The surface this antibody Fv covered was a patch of helices and adjoining loops on an HTH cro/C1-type domain-containing protein, where hydrophobic side chains lay beside charged ones.

The target sequence was: MDIIKVTNLQKGDFVYLIKNKVKQFRVVRDITQEQLASSVQITRQSLIAIEKNKYNPSLELALKLCEFFNCKVEDLFQLDKTGEEKE

The starting antibody was: VH: EVQLVQSGAEVKKPGSSVKVSCKASGGILRNYLLSWVRQAPGQGLEWMGGIILILDRTNYAQKFQGRVTITADESTSTAYMELSSLRSEDTAVYYCARLSGFNPNDGKKGGSWGQGTLVTVSS VL: NFMLTQPHSVSESPGKTVTISCTRSSGRIKPEYLYWYQQRPGSAPTTVIYRGNKRPSGVPDRFSGSIDSSSNSASLTISGLKTEDEADYYCQSDTNSGTFVVFGGGTKLTVL

Backbone model:
């Protein structure tokens, strides 16, 4: 578990260190947020938060997303090397 | 409904290049895989490559690597495929196609295909 | 890369049922990435099955698709065959989220 997941419960002080392309991959497949969320067994709200970088997915969920999209982890998720504040 | 309209037939000499256009109407070019697929006379469908603008990806089949260039112009909703160093075996119908995805807004599923562009390569 | 293998030709009488197979050579066949196209002579292909077993609007319900995980294959089944179904049929899939696309070799359906 990285520090970012723990500190997301304390909101406001930390930059997200993981960027993702979940929305872009979903749009390419022309799948709704609800369809993708159901496919990986999470709520639509949780998926929206992941797409907006409000939460980092667990490792299990990240792997489920990569299996669904038939891609490598580094295709879908990248560490933010700058560590600067992001929106 | 997305409609793909291709440029007209071309007759080319060996060693030259051809550039085929594919204009998308009624949809967002940026959001799906636009592929180029060719079909030689009496033969099956052969994928050449594709472009996915939202992912900033362009990929080519190994057979065509180095001879094919696929580009797109979002402002005109037009994709292009250029095949260089033409040979007689490049004589084929060339299709652009949206090969994946579902668009709930148009009520249809599966890909859209352009009408095809015949390219004839002869001496 | 993987290959998709189809029979070269199949034939059957009007009113009967035909099944066209599509076997993936390596890697697991996934319904989410499996499509079937119909191509009549002189025409561009059209989609008859998407995501393994779904029909686009306008495709008759006598067209159906299925996946058999144990043989790593997909099937297109056409029941109540009509002479208008005489065409070439291609399965298609992709890998790495559309990065590489593969077509089957095609199957010529003759309706006798």
């Amino acid at each position: 578990m990285d520090i970012i997941k723990v500190t997301n419960l304390q909101k406001g002080d930390f930059v997200y260190l993981i960027k993702n392309k979940v929305k872009q991959f979903r749009v390419v497949r022309d799948i709704t947020q609800e369809q993708l969320a159901s496919s990986v067994q999470i709520t639509r709200q949780s998926l929206i938060a992941i797409e907006k970088n409000k939460y980092n997915p667990s490792l299990e969920l990240a792997l489920k997303l990569c299996e669904f999209f038939n891609c490598k982890v580094e295709d879908l998720f990248q560490l933010d090397k700058t560590g600067e504040e992001k929106e | 409904e997305v409609q793909l309209v291709q440029s007209g037939a071309e007759v080319k000499k060996p060693g030259s290049s051809v550039k085929v256009s594919c204009k998308a109407s009624g949809g967002i070019l940026r959001n799906y895989l636009l592929s180029w697929v060719r079909q030689a006379p009496g033969q099956g469908l052969e994928w050449m490559g594709g472009i996915i603008l939202i992912l900033d990806r362009t990929n080519y089949a190994q057979k065509f690597q180095g001879r094919v260039t696929i580009t797109a112009d979002e402002s005109t909703s037009t994709a292009y495929m250029e095949l260089s160093s033409l040979r007689s075996e490049d004589t084929a119908v060339y299709y652009c196609a949206r090969l994946s995805g579902f668009n709930p807004n148009d009520g249809k599923k599966g890909g859209s295909w352009g009408q095809g562009t015949l390219v004839t390569v002869s001496s | 890369n993987f290959m998709l293998t189809q029979p070269h030709s199949v034939s059957e009488s009007p009113g009967k049922t035909v099944t066209i197979s599509c076997t993936r050579s390596s890697g697991r066949i996934k319904p989410e990435y499996l499509y079937w196209y119909q191509q009549r002579p002189g025409s561009a292909p059209t989609t008859v099955i998407y995501r393994g077993n779904k029909r686009p609007s306008g495709v008759p319900d006598r067209f159906s698709g299925s996946i058999d995980s144990s043989s790593n294959s997909a099937s297109l089944t056409i029941s109540g065959l009509k002479t208008e179904d005489e065409a070439d049929y291609y399965c298609q899939s992709d890998t790495n989220s559309g990065t590489f696309v593969v077509f089957g070799g095609g199957t010529k359906l003759t309706v006798l």

Everything said here about binding came from computed structures and outcomes, with nothing measured. Numbering runs sequentially along each chain; antibody residues carry VH or VL, and unprefixed residues are the target's.

At the start, VH I52, VH I54 and VH L55 in CDR-H2 covered Q24, F25, V27 and V28. VL Y33 lay against R29 and the stretch from F68 to N70, and VL D94 formed a salt bridge with R29. Each mutant was compared with the reference, meaning the best design up to that point.

Once VH F102→H and VL D94→W were in the sequence, predicted affinity was lower. The phenylalanine had rested on D30, and the aspartate had paired with R29. The mutant could not be placed reliably, so the lost charge pair was only a plausible cause.

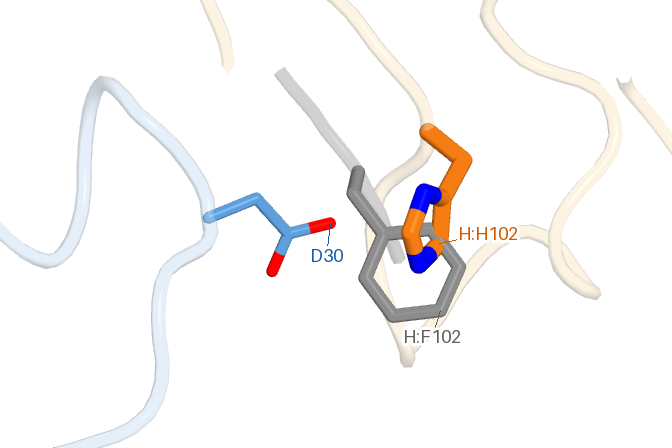
VH F102→H near D30, overlaid on the reference pose, with the old side chain gray, the new one orange and the target blue. In every panel, a dashed line is a polar contact in that particular model; only those that persist from model to model count as bonds in the text.

As a variant of the reference, VL D94→E with VL G98→V was a stronger predicted binder, and both mutations were kept. In CDR-L3, the longer glutamate preserved the R29 salt bridge and added a backbone hydrogen bond to N70. Valine covered F25 and D75, where glycine had only grazed R29. Nearby contacts shifted too, and neither mutation could be credited alone.

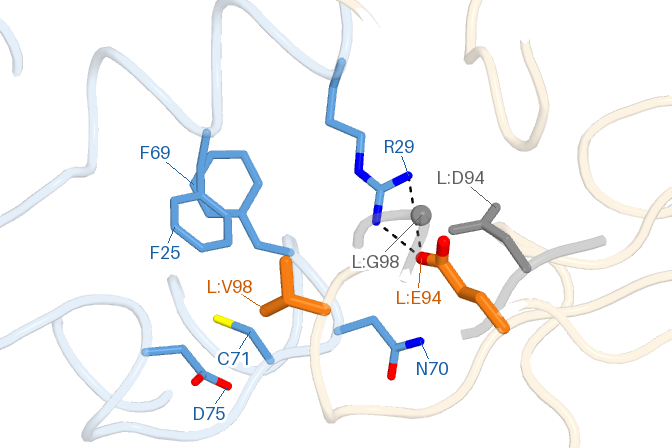
VL D94→E and VL G98→V with F25, R29, N70 and D75.

When the antibody underwent VL E94→D and VL V98→N, its complex was expected to form far less readily. No dependable pose emerged. Shortening the acid that met R29 and putting a polar amide beside F25 could both have contributed.

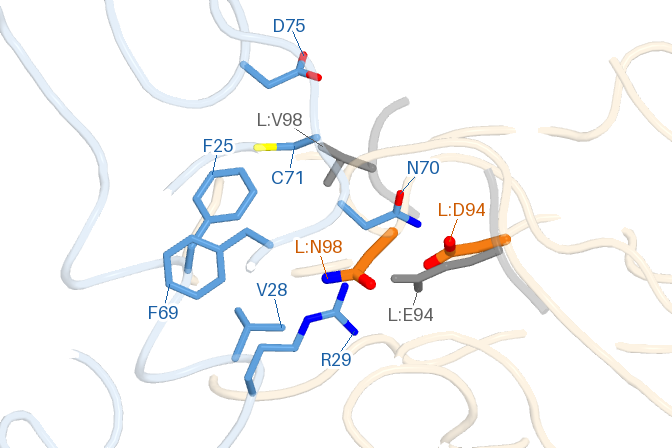
VL E94→D and VL V98→N, overlaid on the reference pose, near F25, R29, N70 and D75.

In the VH Y32→L mutant, modelled binding was stronger, and this became the reference. Neither side chain at this CDR-H1 position touched the target consistently. Neighbouring VH L33 now packed against V28, suggesting an indirect effect through loop shape, although VL E94 lost its hydrogen bond to N70.

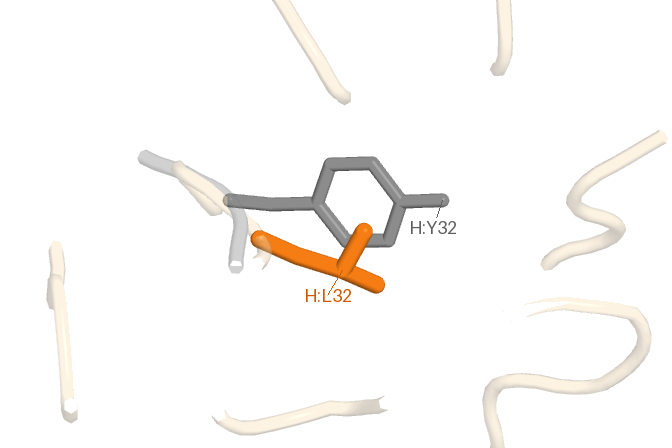
VH Y32→L, with no target residue near enough to draw.

The prediction for VL E94→D with VL T95→Q was strongly affinity-reducing. The R29 salt bridge and the backbone hydrogen bond to N70 both survived, so the mutated residues' contacts explained little. Elsewhere, VH R57 lost a salt bridge with D75, and VL N96 came away from N70.

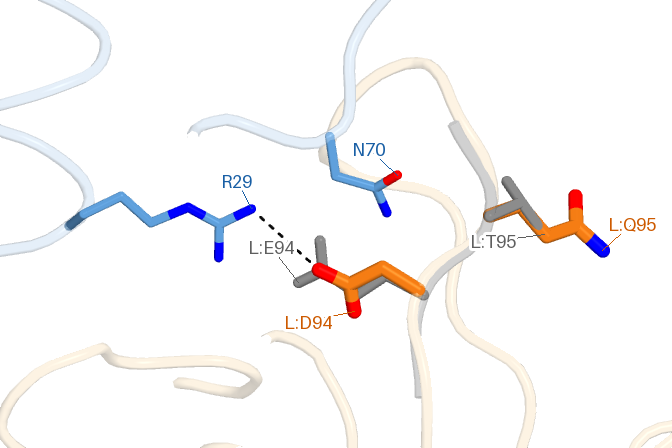
VL E94→D and VL T95→Q beside R29 and N70.

With VH L55→Y and VH R57→Y in place, computed affinity was far lower. Leucine had nestled against K21, Q24 and F25, while arginine had paired with D75 despite lying near the positive K21. Two bulky rings may have fitted poorly, and neither offered a charge, but there was no trustworthy pose to inspect.

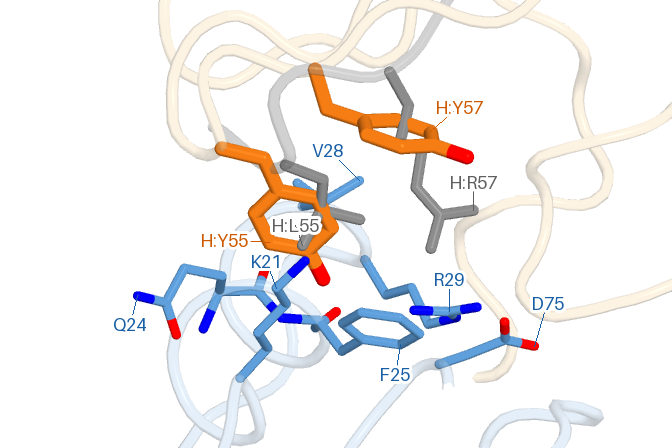
VH L55→Y and VH R57→Y with K21, Q24, F25 and D75.

The mutant carrying VH I52→V and VH P104→L was a stronger predicted binder and took over as reference. The smaller valine still packed against V28, and leucine gave up proline's faint contact with Q35. VH L55 regained V28, and VH D106 no longer sat near the like-charged D30. Better packing or less repulsion might have explained the gain.

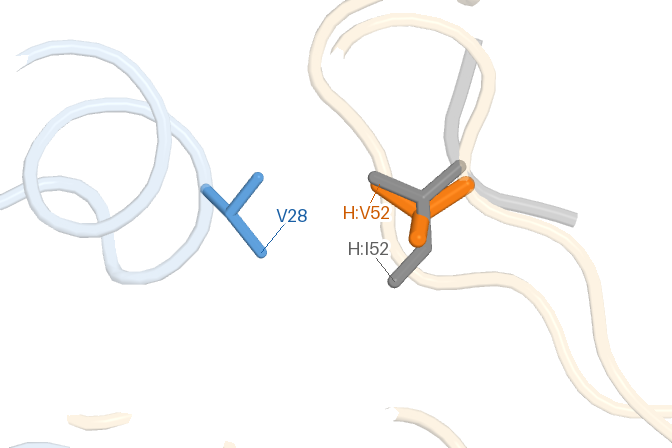
VH I52→V beside V28.

After VH L33→A and VL Y33→F, the complex was expected to form about as readily, and the reference stayed. Alanine scarcely reached V28, which leucine had covered. Phenylalanine kept N70 but lost tyrosine's packing on R29 and F69 and its hydrogen bonds to the F68 and F69 backbone. New contacts, including VH I54 on V27, may have compensated.

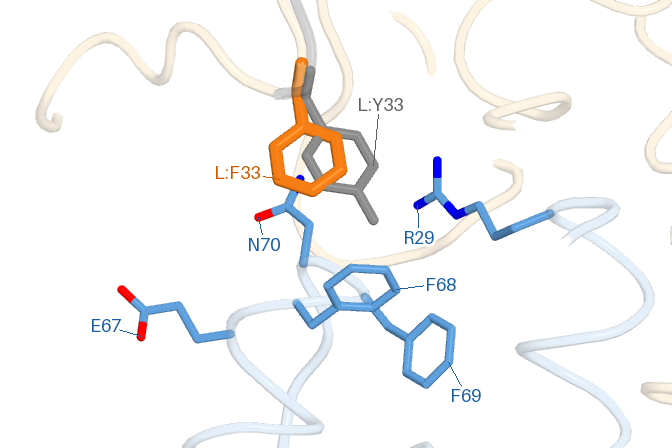
VL Y33→F with R29, F68, F69 and N70.

In the VL R28→K mutant, modelled binding was about as strong as in the reference, which was retained. Arginine had formed a salt bridge with E67, whereas lysine found no lasting partner. That charge pair apparently contributed little.

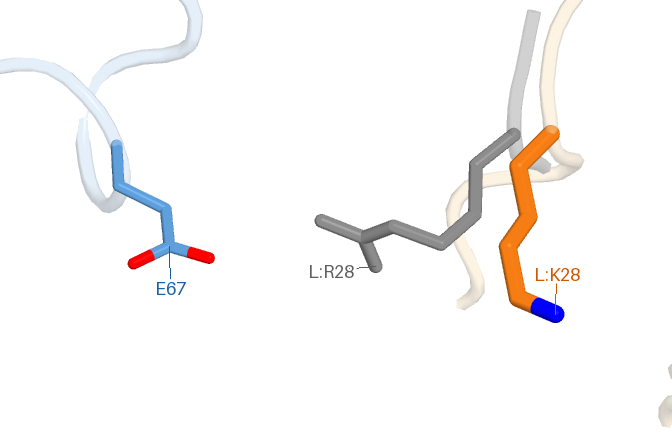
VL R28→K near E67.

VH L55→F with VL V98→S was computed to be affinity-reducing. Phenylalanine kept Q24, F25 and V28 but lost K21. Serine exchanged valine's packing on F25 and D75 for a hydrogen bond to R29, and the bridge from VH R57 to D75 disappeared. The added hydrogen bonding seemingly did not repay those losses.

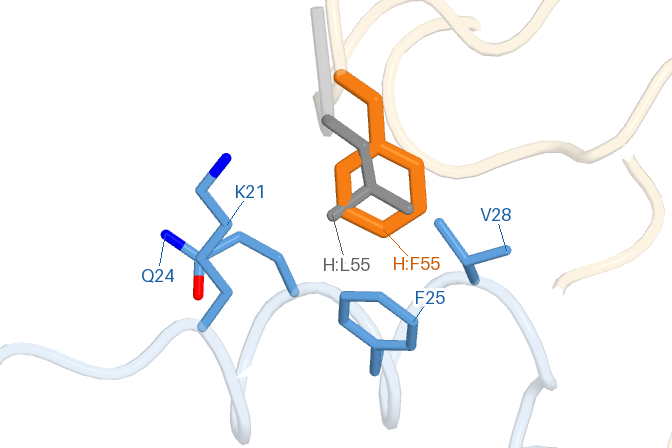
VH L55→F among K21, Q24, F25 and V28.

Once VH V52→W and VH L55→M were introduced, predicted affinity fell sharply. Both positions lost V28, and methionine also lost K21, keeping Q24 and F25. VH R57 again parted from D75. Tryptophan was perhaps too large for a site that had accepted valine and isoleucine.

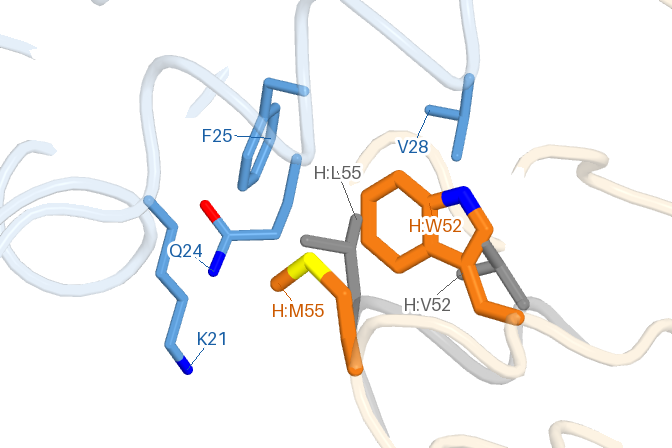
VH V52→W and VH L55→M with K21, Q24, F25 and V28.

Relative to the reference, VL E94→D with VL T95→E was a far weaker predicted binder. Aspartate kept the links to R29 and N70 that VL E94 made in this reference, but VL E95 lost threonine's backbone hydrogen bond to N70, and VH L55 left V28. Every return to aspartate had fared badly, though always alongside another mutation.

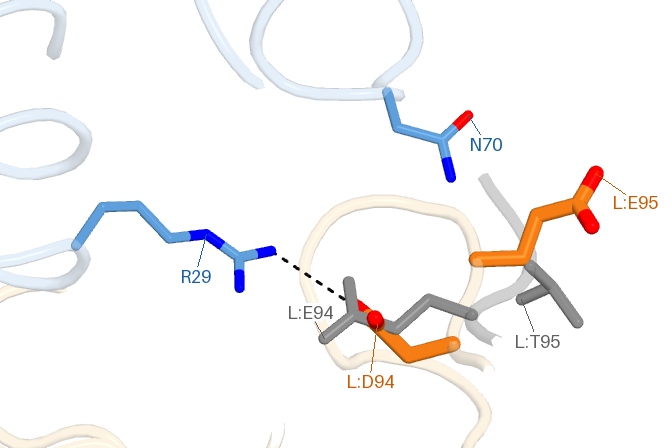
VL E94→D and VL T95→E beside R29 and N70.

When the antibody took on VH N31→L and VH I54→T, its complex was predicted to form about as readily, and neither mutation was kept. Leucine lay against V27 as asparagine had. Threonine only brushed Q24, where isoleucine had packed, while VH N103 gained a hydrogen bond to the D30 backbone. Both positions seemed to allow some variation.

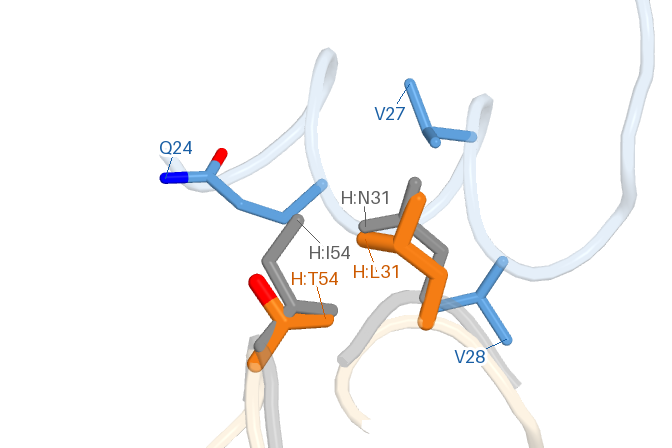
VH N31→L and VH I54→T with Q24, V27 and V28.

In the mutant with VH S100→P and VL Y33→A, modelled binding was far weaker. Proline, which lacks an amide hydrogen and constrains the loop, lost serine's backbone hydrogen bond to R29. Alanine reduced tyrosine's broad footprint to a glancing touch on N70. Either loss could have been costly.

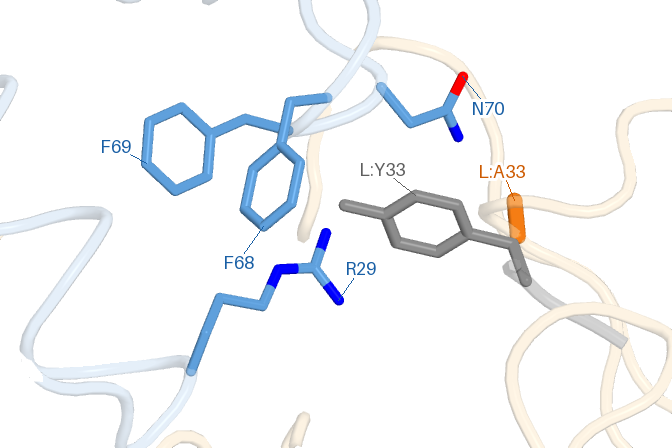
VL Y33→A with R29, F68, F69 and N70.

The prediction for VH I54→N with VL E94→I was strongly affinity-reducing, and the pose was uncertain. The old residues had packed against Q24 and bonded to R29 and N70, respectively. Since polar threonine had been tolerated at VH 54, removing the acid seemed the likelier cause.

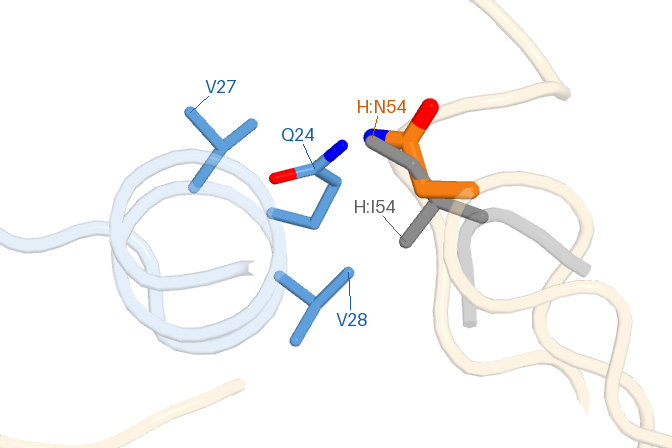
VH I54→N near Q24, V27 and V28.

With VH L33→I and VL V98→R in the sequence, expected affinity was far lower. Isoleucine kept V28 and added R29. Arginine abandoned valine's packing on F25 and formed a salt bridge with D75, while VH R57 lost its own. The mutant may simply have swapped one bridge for another at the expense of hydrophobic contact.

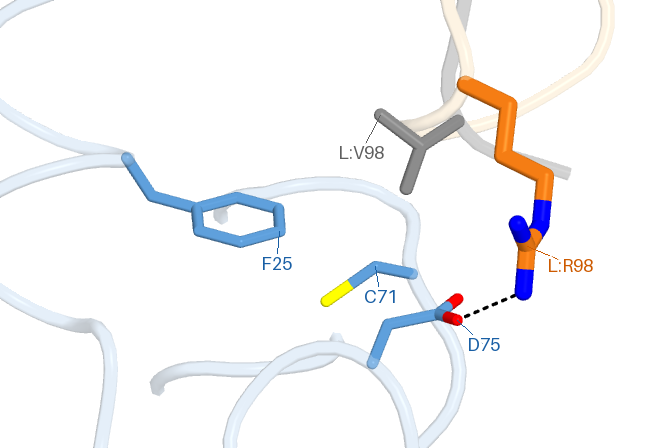
VL V98→R with F25, C71 and D75.

As a variant of the reference, VH N103→S was predicted to bind about equally well and was not kept. Asparagine had only skimmed D30, and serine was similarly marginal against R29 and D30, so little seemed to be at stake.

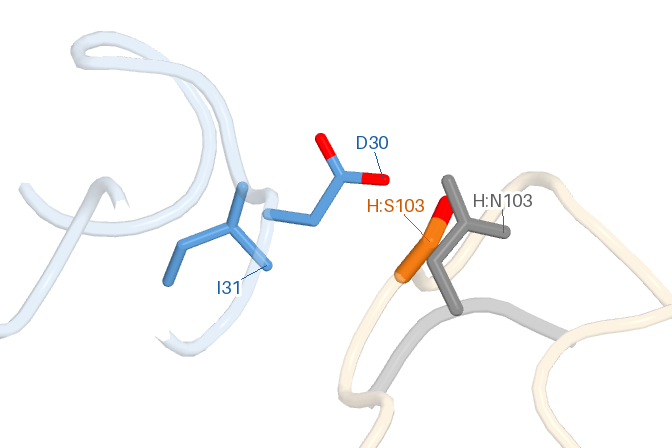
VH N103→S near D30 and I31.

The best design overall carried VH Y32→L, VH I52→V, VH P104→L, VL D94→E and VL G98→V. Its interface was confidently modelled, and its predicted binding was far better than the start's.

Its sequence was: VH: EVQLVQSGAEVKKPGSSVKVSCKASGGILRNLLLSWVRQAPGQGLEWMGGIVLILDRTNYAQKFQGRVTITADESTSTAYMELSSLRSEDTAVYYCARLSGFNLNDGKKGGSWGQGTLVTVSS VL: NFMLTQPHSVSESPGKTVTISCTRSSGRIKPEYLYWYQQRPGSAPTTVIYRGNKRPSGVPDRFSGSIDSSSNSASLTISGLKTEDEADYYCQSETNSVTFVVFGGGTKLTVL

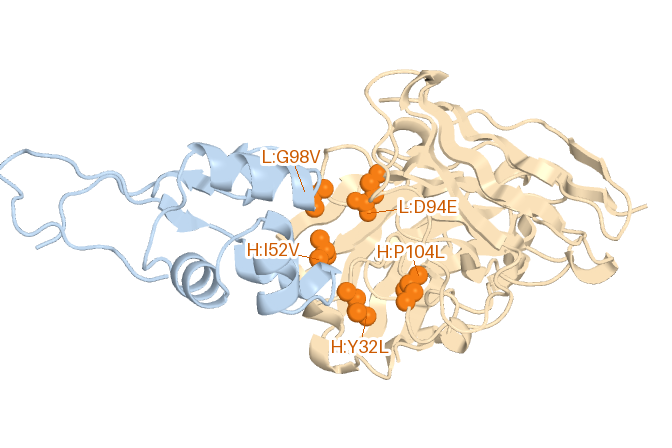
The final complex, with the target pale blue, the antibody pale orange and side chains that differ from the start as orange spheres.

What, then, did this target want? The predictions favored modest aliphatic side chains over F25 and V28: valine at VH 52 and VL 98, and leucine at VH 55, with leucine at VH 32 helping indirectly. They favored glutamate at VL 94 facing R29, arginine at VH 57 facing D75, an aromatic ring at VL 33, and backbone hydrogen bonds from VH S100 to R29 and VL T95 to N70.

They disfavored bulky aromatics in CDR-H2, polar or charged residues at VL 98, a shortened or missing acid at VL 94, and proline at VH 100 combined with alanine at VL 33. Most of these preferences came from paired mutations, so each position's share remained an inference.